Engineer: The target is the flagellar biosynthesis repressor FlbT from an unclassified Devosia: MTLRITLKPREQIYIGSARVSVDSESQTRINIDGELPVVREKDYLAADKAITTARKLYLVLQRAYLNNDFDSLSDEYFRLVGMMISTQPAAHTYITAINGKLAEQKLYAALREARTLVQFDEGLVSSGEEAPQWEGF

The starting nanobody, numbered sequentially, is: QVQLVETGGGLVQAGGSLRLSCATSGFGRRVLMMGWYRQAPGKERELVASIIVGIFPNYADSVKGRFTISRDNAKNTISLEMNSLKPDDTAVYYCNIQSYGRGGGDNWGQGTQVTVSS

Co-folded model of the target and the binder:
Amino acid sequence: MTLRITLKPREQIYIGSARVSVDSESQTRINIDGELPVVREKDYLAADKAITTARKLYLVLQRAYLNNDFDSLSDEYFRLVGMMISTQPAAHTYITAINGKLAEQKLYAALREARTLVQFDEGLVSSGEEAPQWEGF
Amino acid sequence: QVQLVETGGGLVQAGGSLRLSCATSGFGRRVLMMGWYRQAPGKERELVASIIVGIFPNYADSVKGRFTISRDNAKNTISLEMNSLKPDDTAVYYCNIQSYGRGGGDNWGQGTQVTVSS
């Protein structure tokens, strides 16, 4: 399977444990063949920006996806889920969606659901409404 | 091998009660969530009640105050106590466990029919 990505000048992407940057003043298009996890710059959450519980949940899932290893992070995941729902019960719907993708072994899809949880927690989407277009962390 | 077997369904008059039980076996995997879903003829399967590990149970609005989900870890069972039943509660009820890890996934029982007559 080939993933085609158009990168803005100086944009970074994350492939597994590697950070790849475009060393060009112009837009660059790349093809990625393989099954390695990929995260675009706007979808990458740096640890020092994971200050809310929802963002910490995203960070855990980002690490699980990039390392293809949810099992090692699962205790932290469940702890954060408990915290998230005790403070924001409406998050239950978003957590249910994340868990559905985890059960299917679809770590990227789980990470995308966690992005929606962050948007909800940050007031960018109301319960029962479609999430707006994502603009990055 | 993971198996889920529902019992306790049947025919009941409106206003009556039923208790559904789900015997679980073979899950040695990390559990993400457990719950009860239902599907009425011509409708999509819908969540009735769920327990995400470590937090309070969650219920569909249509059953709040009438249904109670519980888990007995010693007996490996998940139960749904249904009170004040209405004809609209008529459906096939499914037990569900979602788990992660090798051999994990979304696991469903075969379902048990609940019919509430008026």

Analyst: All structures and binding changes here are computed predictions, not measurements.

Engineer: Does L32V, in CDR1, gain or lose affinity?

Analyst: It is predicted to lose a great deal. The binder's Leu32 packs against the target's Phe78, Asn99, Leu102 and Ala103, whereas valine leaves no reliable pose. The shorter side chain probably cannot span that largely hydrophobic patch.

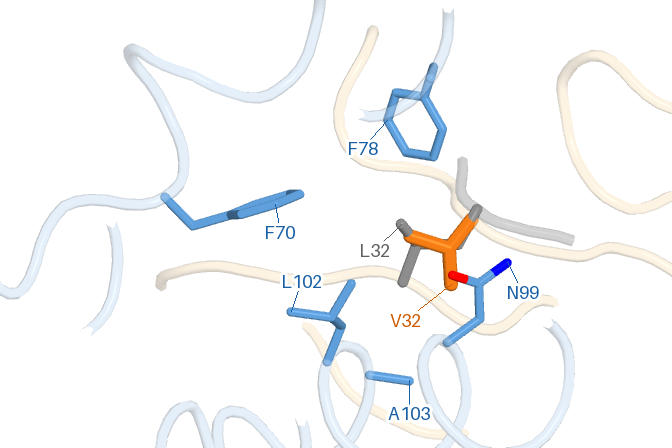
L32V near target Phe78, Asn99 and Leu102, with the old side chain gray, the new one orange and target residues blue. The close-ups each come from a single predicted structure, whose polar contacts are dashed; the description keeps to bonds found in a majority of the models.

Engineer: What is the expected outcome of I55R, in CDR2?

Analyst: Probably much improved binding, so it becomes the parent. Ile55 rests on target Gly82 and Ile85, while arginine only grazes Gly82. However, binder Ile52 now reaches target Ile85, and binder Val53 reaches target Val81. The benefit may come from the loop settling differently, since arginine's own contact doesn't explain it.

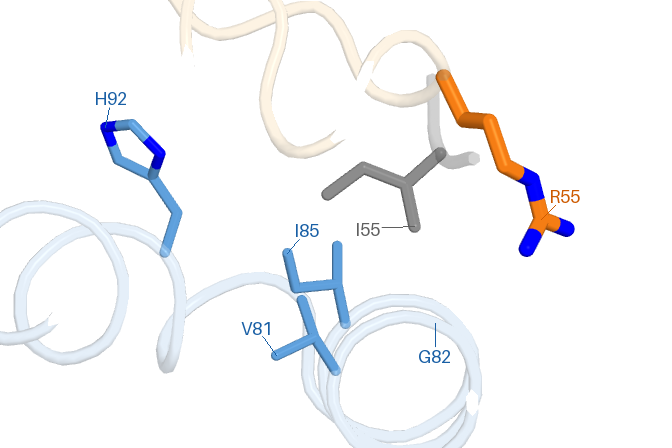
I55R near target Val81, Gly82 and Ile85.

Engineer: How would you rate F56G, next door?

Analyst: Very harmful, most likely. The binder's Phe56 covers target Gly82 and Ile85, and without it no convincing complex emerges. A helical glycine leaves a flat spot that suits a ring, so losing the ring plausibly removes an anchor.

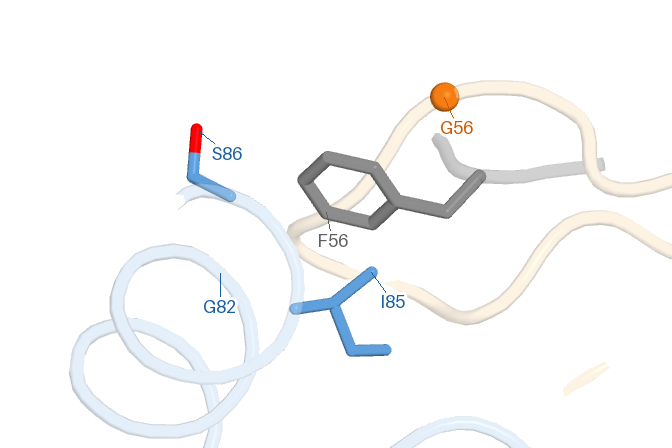
F56G near target Gly82, Ile85 and Ser86.

Engineer: Would I52E, also in CDR2, hurt binding?

Analyst: Yes, it's predicted to hurt badly. Ile52 sits against target Ile85 and His92, and the glutamate variant finds no dependable pose. Burying a charge beside a hydrophobic side chain is probably too costly.

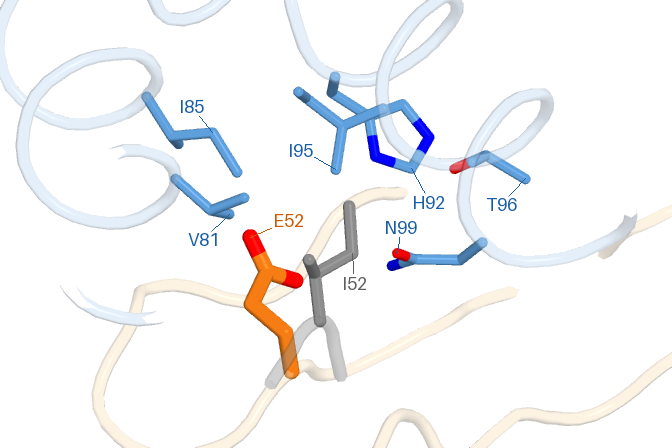
I52E laid onto the parent's pose, near target Ile85, His92 and Ile95.

Engineer: Do L32R, R55Y, Y100F and G105K together gain or lose affinity?

Analyst: They lose heavily in the prediction, leaving no trustworthy pose. In the parent, binder Tyr100 packs on target Phe70, Asp71, Leu102 and Gln105, while binder Arg55 and Gly105 hardly touch the target. A charge in Leu32's hydrophobic seat is a plausible culprit, but no mutation is isolated.

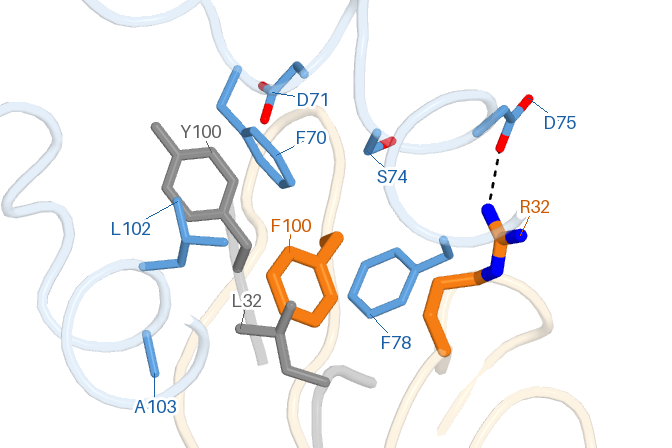
Y100F and L32R near target Phe70, Asp71, Phe78 and Leu102.

Engineer: What should we expect from M33Q, in CDR1?

Analyst: Probably improved binding, and it is carried forward. Methionine only packs on target Thr96. Glutamine keeps that contact, hydrogen-bonds to Thr96's backbone, and both touches and hydrogen-bonds to target Asn99. An amide seems to suit this polar stretch. Binder Arg30 also trades packing on target Phe78 for a salt bridge with target Asp71.

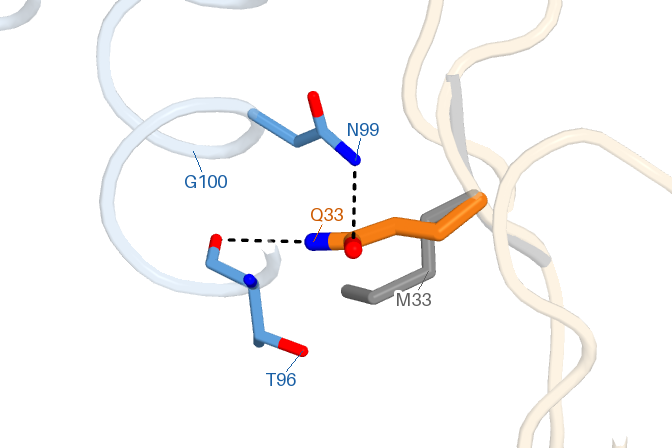
M33Q near target Thr96 and Asn99.

Engineer: How do V53N, F56Y, Q98L and Y100F rate together?

Analyst: Beneficial, most likely, and all four join the parent. In CDR2, Asn53 gives up valine's contact with target Val81 but stays on target Phe78 and hydrogen-bonds to its backbone. Tyr56 keeps the ring's packing and adds a backbone hydrogen bond with target His92.

In CDR3, Leu98 adds target Asn99 to the existing Ala103 contact. Phe100 stays on target Phe70 and Asp71, exchanging Leu102, Gln105 and Leu107 for Ser74 and Phe78. Binder Leu32 also picks up target Tyr77, though it loses a backbone hydrogen bond to Asn99. No single mutation can take the credit.

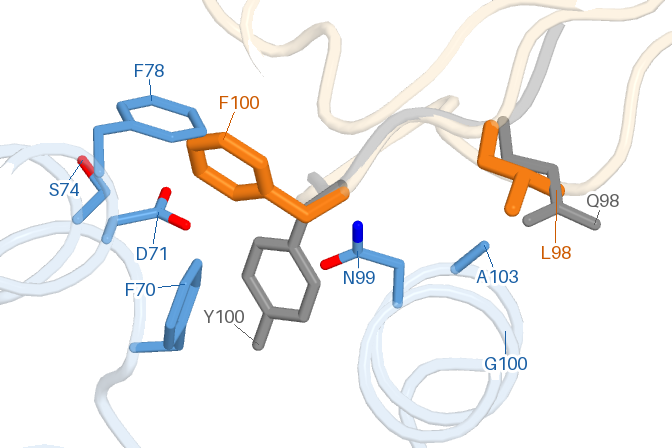
Y100F and Q98L near target Phe70, Phe78, Asn99 and Ala103.

Engineer: Would L32N hurt?

Analyst: Yes, severely, by the prediction. Leucine touches target Tyr77, Phe78, Asn99 and Leu102, but asparagine keeps only Phe78. Binder Phe100 shifts off target Phe70, Asp71 and Ser74 toward Asn99, Leu102 and Ala103. Asparagine resembles leucine in shape, so polarity is the likely problem.

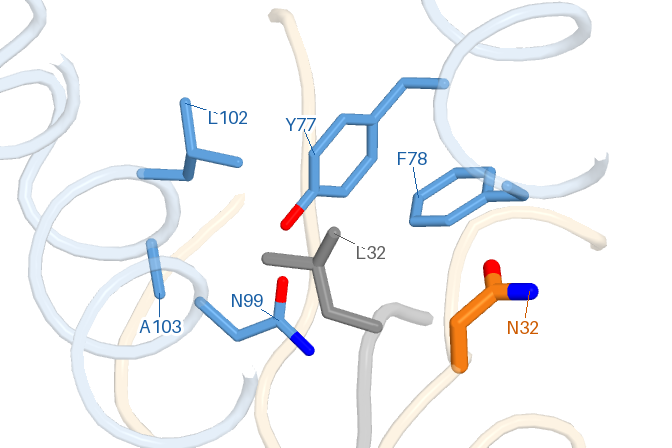
L32N near target Tyr77, Phe78 and Leu102.

Engineer: Does L32I gain or lose affinity?

Analyst: It is predicted to lose affinity, though less drastically. Isoleucine holds target Asn99 and Leu102 but misses Tyr77 and Phe78. Like valine, it branches next to the backbone, which suggests that shape matters here as well as hydrophobicity.

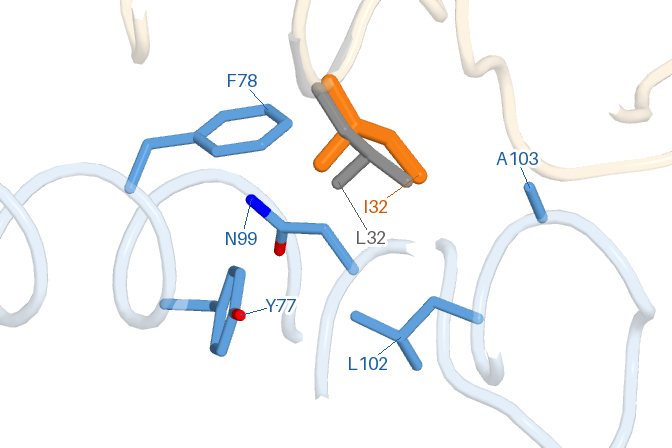
L32I near target Tyr77, Phe78, Asn99 and Leu102.

Engineer: What is the expected outcome of I52L?

Analyst: Probably unchanged binding, so the parent keeps Ile52. Both side chains pack on target Ile85, His92 and Ile95, although binder Leu32 loses target Tyr77 in the variant. This patch appears to accept either hydrophobic shape.

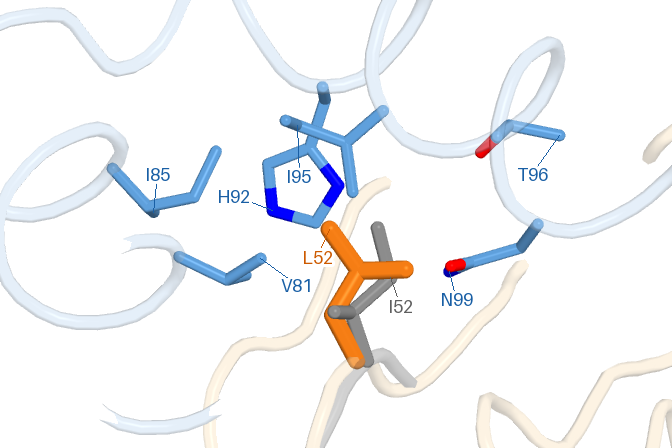
I52L near target Ile85, His92 and Ile95.

Engineer: How would you rate S50N, in CDR2?

Analyst: Neutral, most likely, and Ser50 stays. Serine only brushes target His92, while asparagine hydrogen-bonds to target Thr96. The new bond may merely repay the cost of displacing water.

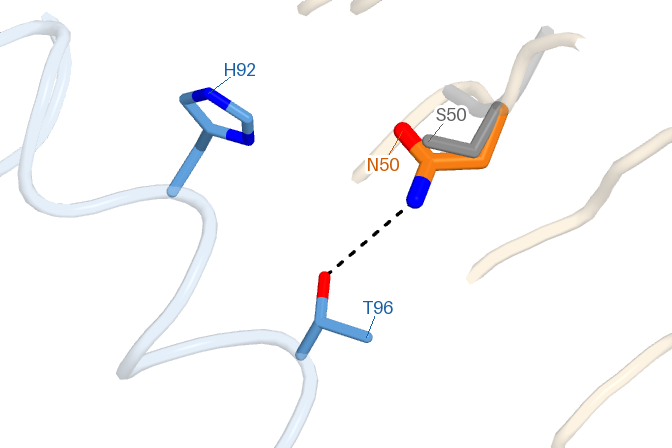
S50N near target His92 and Thr96.

Engineer: Would L32Y, I52V, S99L and G101Y together hurt?

Analyst: Yes, they're predicted to hurt greatly, with no credible pose. They alter the binder's packing residues Leu32 and Ile52, its marginal Ser99, and its Gly101, which makes a backbone hydrogen bond with target Gln105. Either tyrosine could crowd the interface, but the causes can't be separated.

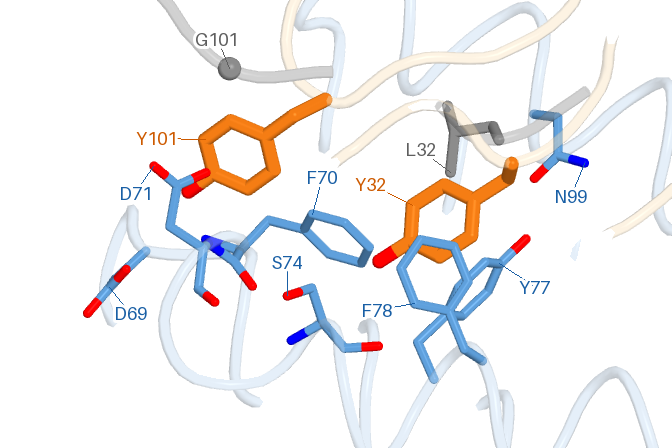
L32Y and G101Y laid onto the parent's pose, near target Phe70, Tyr77 and Phe78.

Engineer: Does R30N, in CDR1, gain or lose affinity?

Analyst: Neither, according to the prediction, so Arg30 remains. Its salt bridge with target Asp71 disappears, and asparagine makes no lasting contact. The bridge apparently contributes little, perhaps because water competes for both charges.

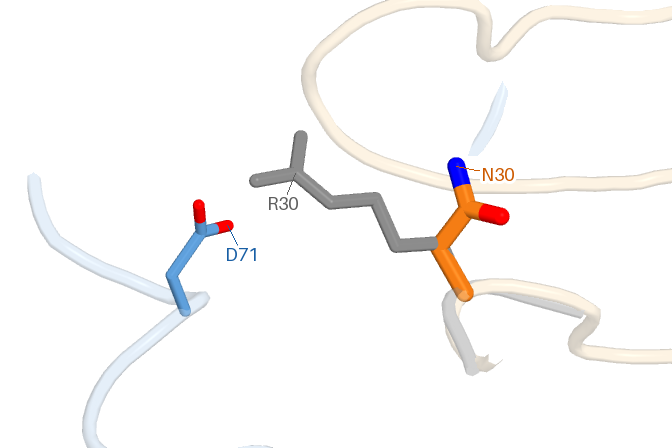
R30N near target Asp71.

Engineer: What do you expect from R30H, N53I, N58R and G105S together?

Analyst: Probably diminished binding. His30 replaces the salt bridge with hydrogen bonds to target Asp71 and Ser74. Arg58 stays on target His92 and adds a hydrogen bond to Thr93, while binder Ser105 remains peripheral. Ile53 still packs on target Phe78 but loses the bond to its backbone, and binder Phe100 slides from target Asp71 and Ser74 toward Leu102 and Gln105. Those losses may outweigh the new bonds, though no one mutation can be blamed.

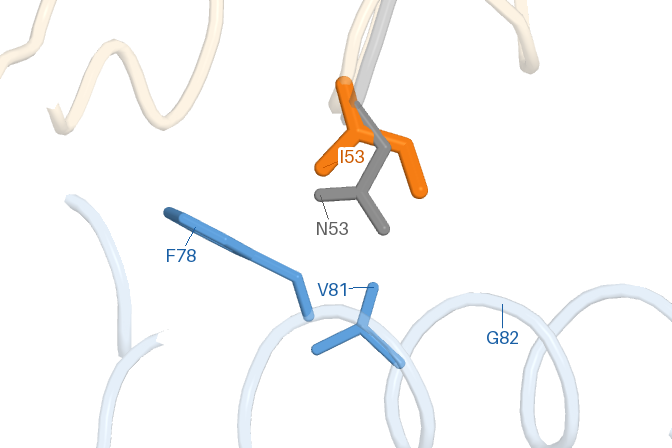
N53I near target Phe78, Val81 and Gly82.

Engineer: How does Q33D rate?

Analyst: Harmful, most likely. Glutamine hydrogen-bonds to target Thr96 and Asn99, whereas aspartate scarcely reaches either. It is shorter, charged and unable to donate a side-chain hydrogen bond, any of which could matter.

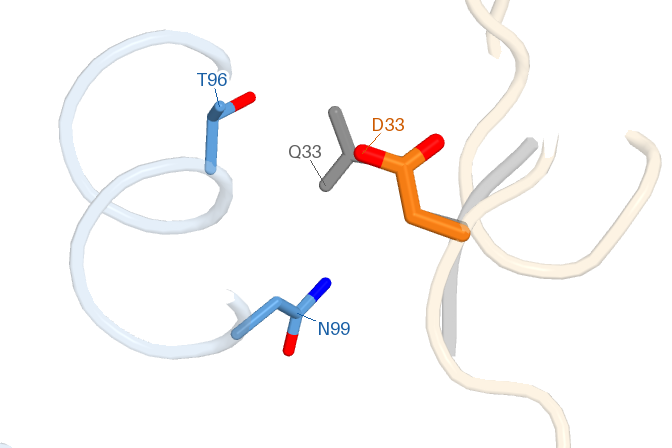
Q33D near target Thr96 and Asn99.

Engineer: Would Q33L, S50A, R102Y and G104S together hurt?

Analyst: Yes, a large loss is predicted, and no pose is reliable. Binder Ser50, Arg102 and Gly104 only skim the target in the parent. Suspicion therefore falls on leucine, which cannot make Gln33's hydrogen bonds, but that is an inference.

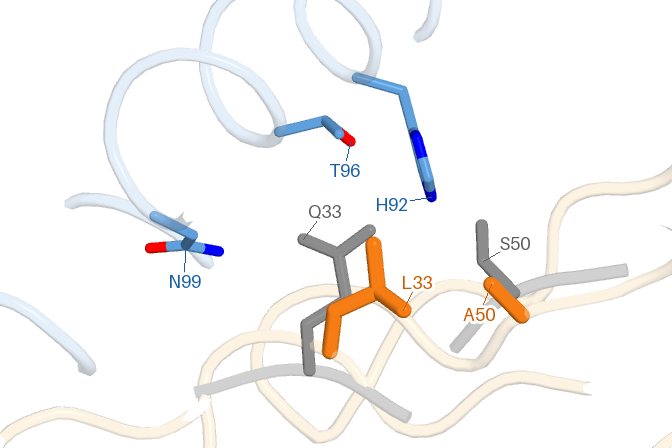
Q33L and S50A laid onto the parent's pose, near target His92, Thr96 and Asn99.

Engineer: Do R29K, Q33N, S99T and D106A together gain or lose affinity?

Analyst: Neither gain nor loss is predicted, so the parent stands. Asn33 preserves the hydrogen bonds to target Thr96 and Asn99, and the other three positions make only glancing contact before and after. This suggests that aspartate's trouble is chemistry more than length.

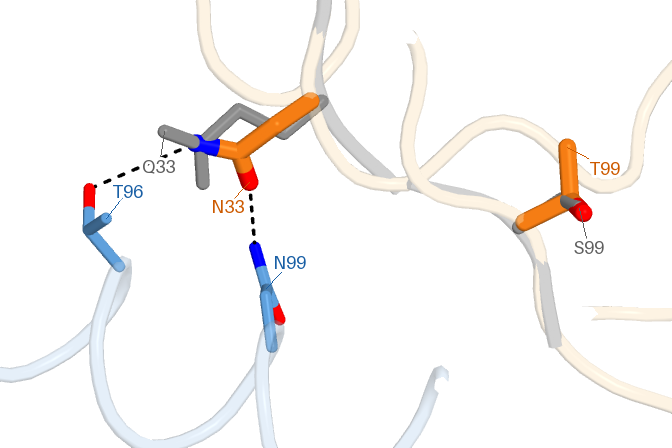
Q33N and S99T near target Thr96 and Asn99.

Engineer: Which design is best overall?

Analyst: The one carrying M33Q, V53N, I55R, F56Y, Q98L and Y100F. It has a confidently modelled interface and is predicted to bind far better than the start: QVQLVETGGGLVQAGGSLRLSCATSGFGRRVLQMGWYRQAPGKERELVASIINGRYPNYADSVKGRFTISRDNAKNTISLEMNSLKPDDTAVYYCNILSFGRGGGDNWGQGTQVTVSS

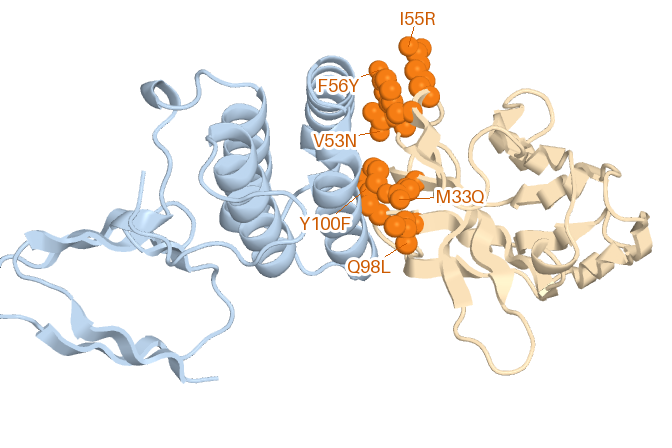
The final complex, with the target pale blue, the binder pale orange and side chains that differ from the start as orange spheres.

Engineer: What does this target want from a binder?

Analyst: The predictions favor hydrophobic anchors on its helices, with neutral hydrogen-bonding groups alongside. The anchors are binder Leu32 against target Tyr77, Phe78 and Leu102, isoleucine or leucine at 52 against target Ile85, His92 and Ile95, and an aromatic ring at 56 over target Gly82. Position 33 does best with an amide facing target Thr96 and Asn99.

Arginine is strongly favored over isoleucine at 55, despite little direct contact. Binder Asn53, Leu98 and Phe100 are supported only as a group with Tyr56, while positions 30 and 50 tolerate asparagine without benefit.

The predictions argue against valine, isoleucine or asparagine at 32, acidic side chains at 33 or 52, and removing the ring at 56.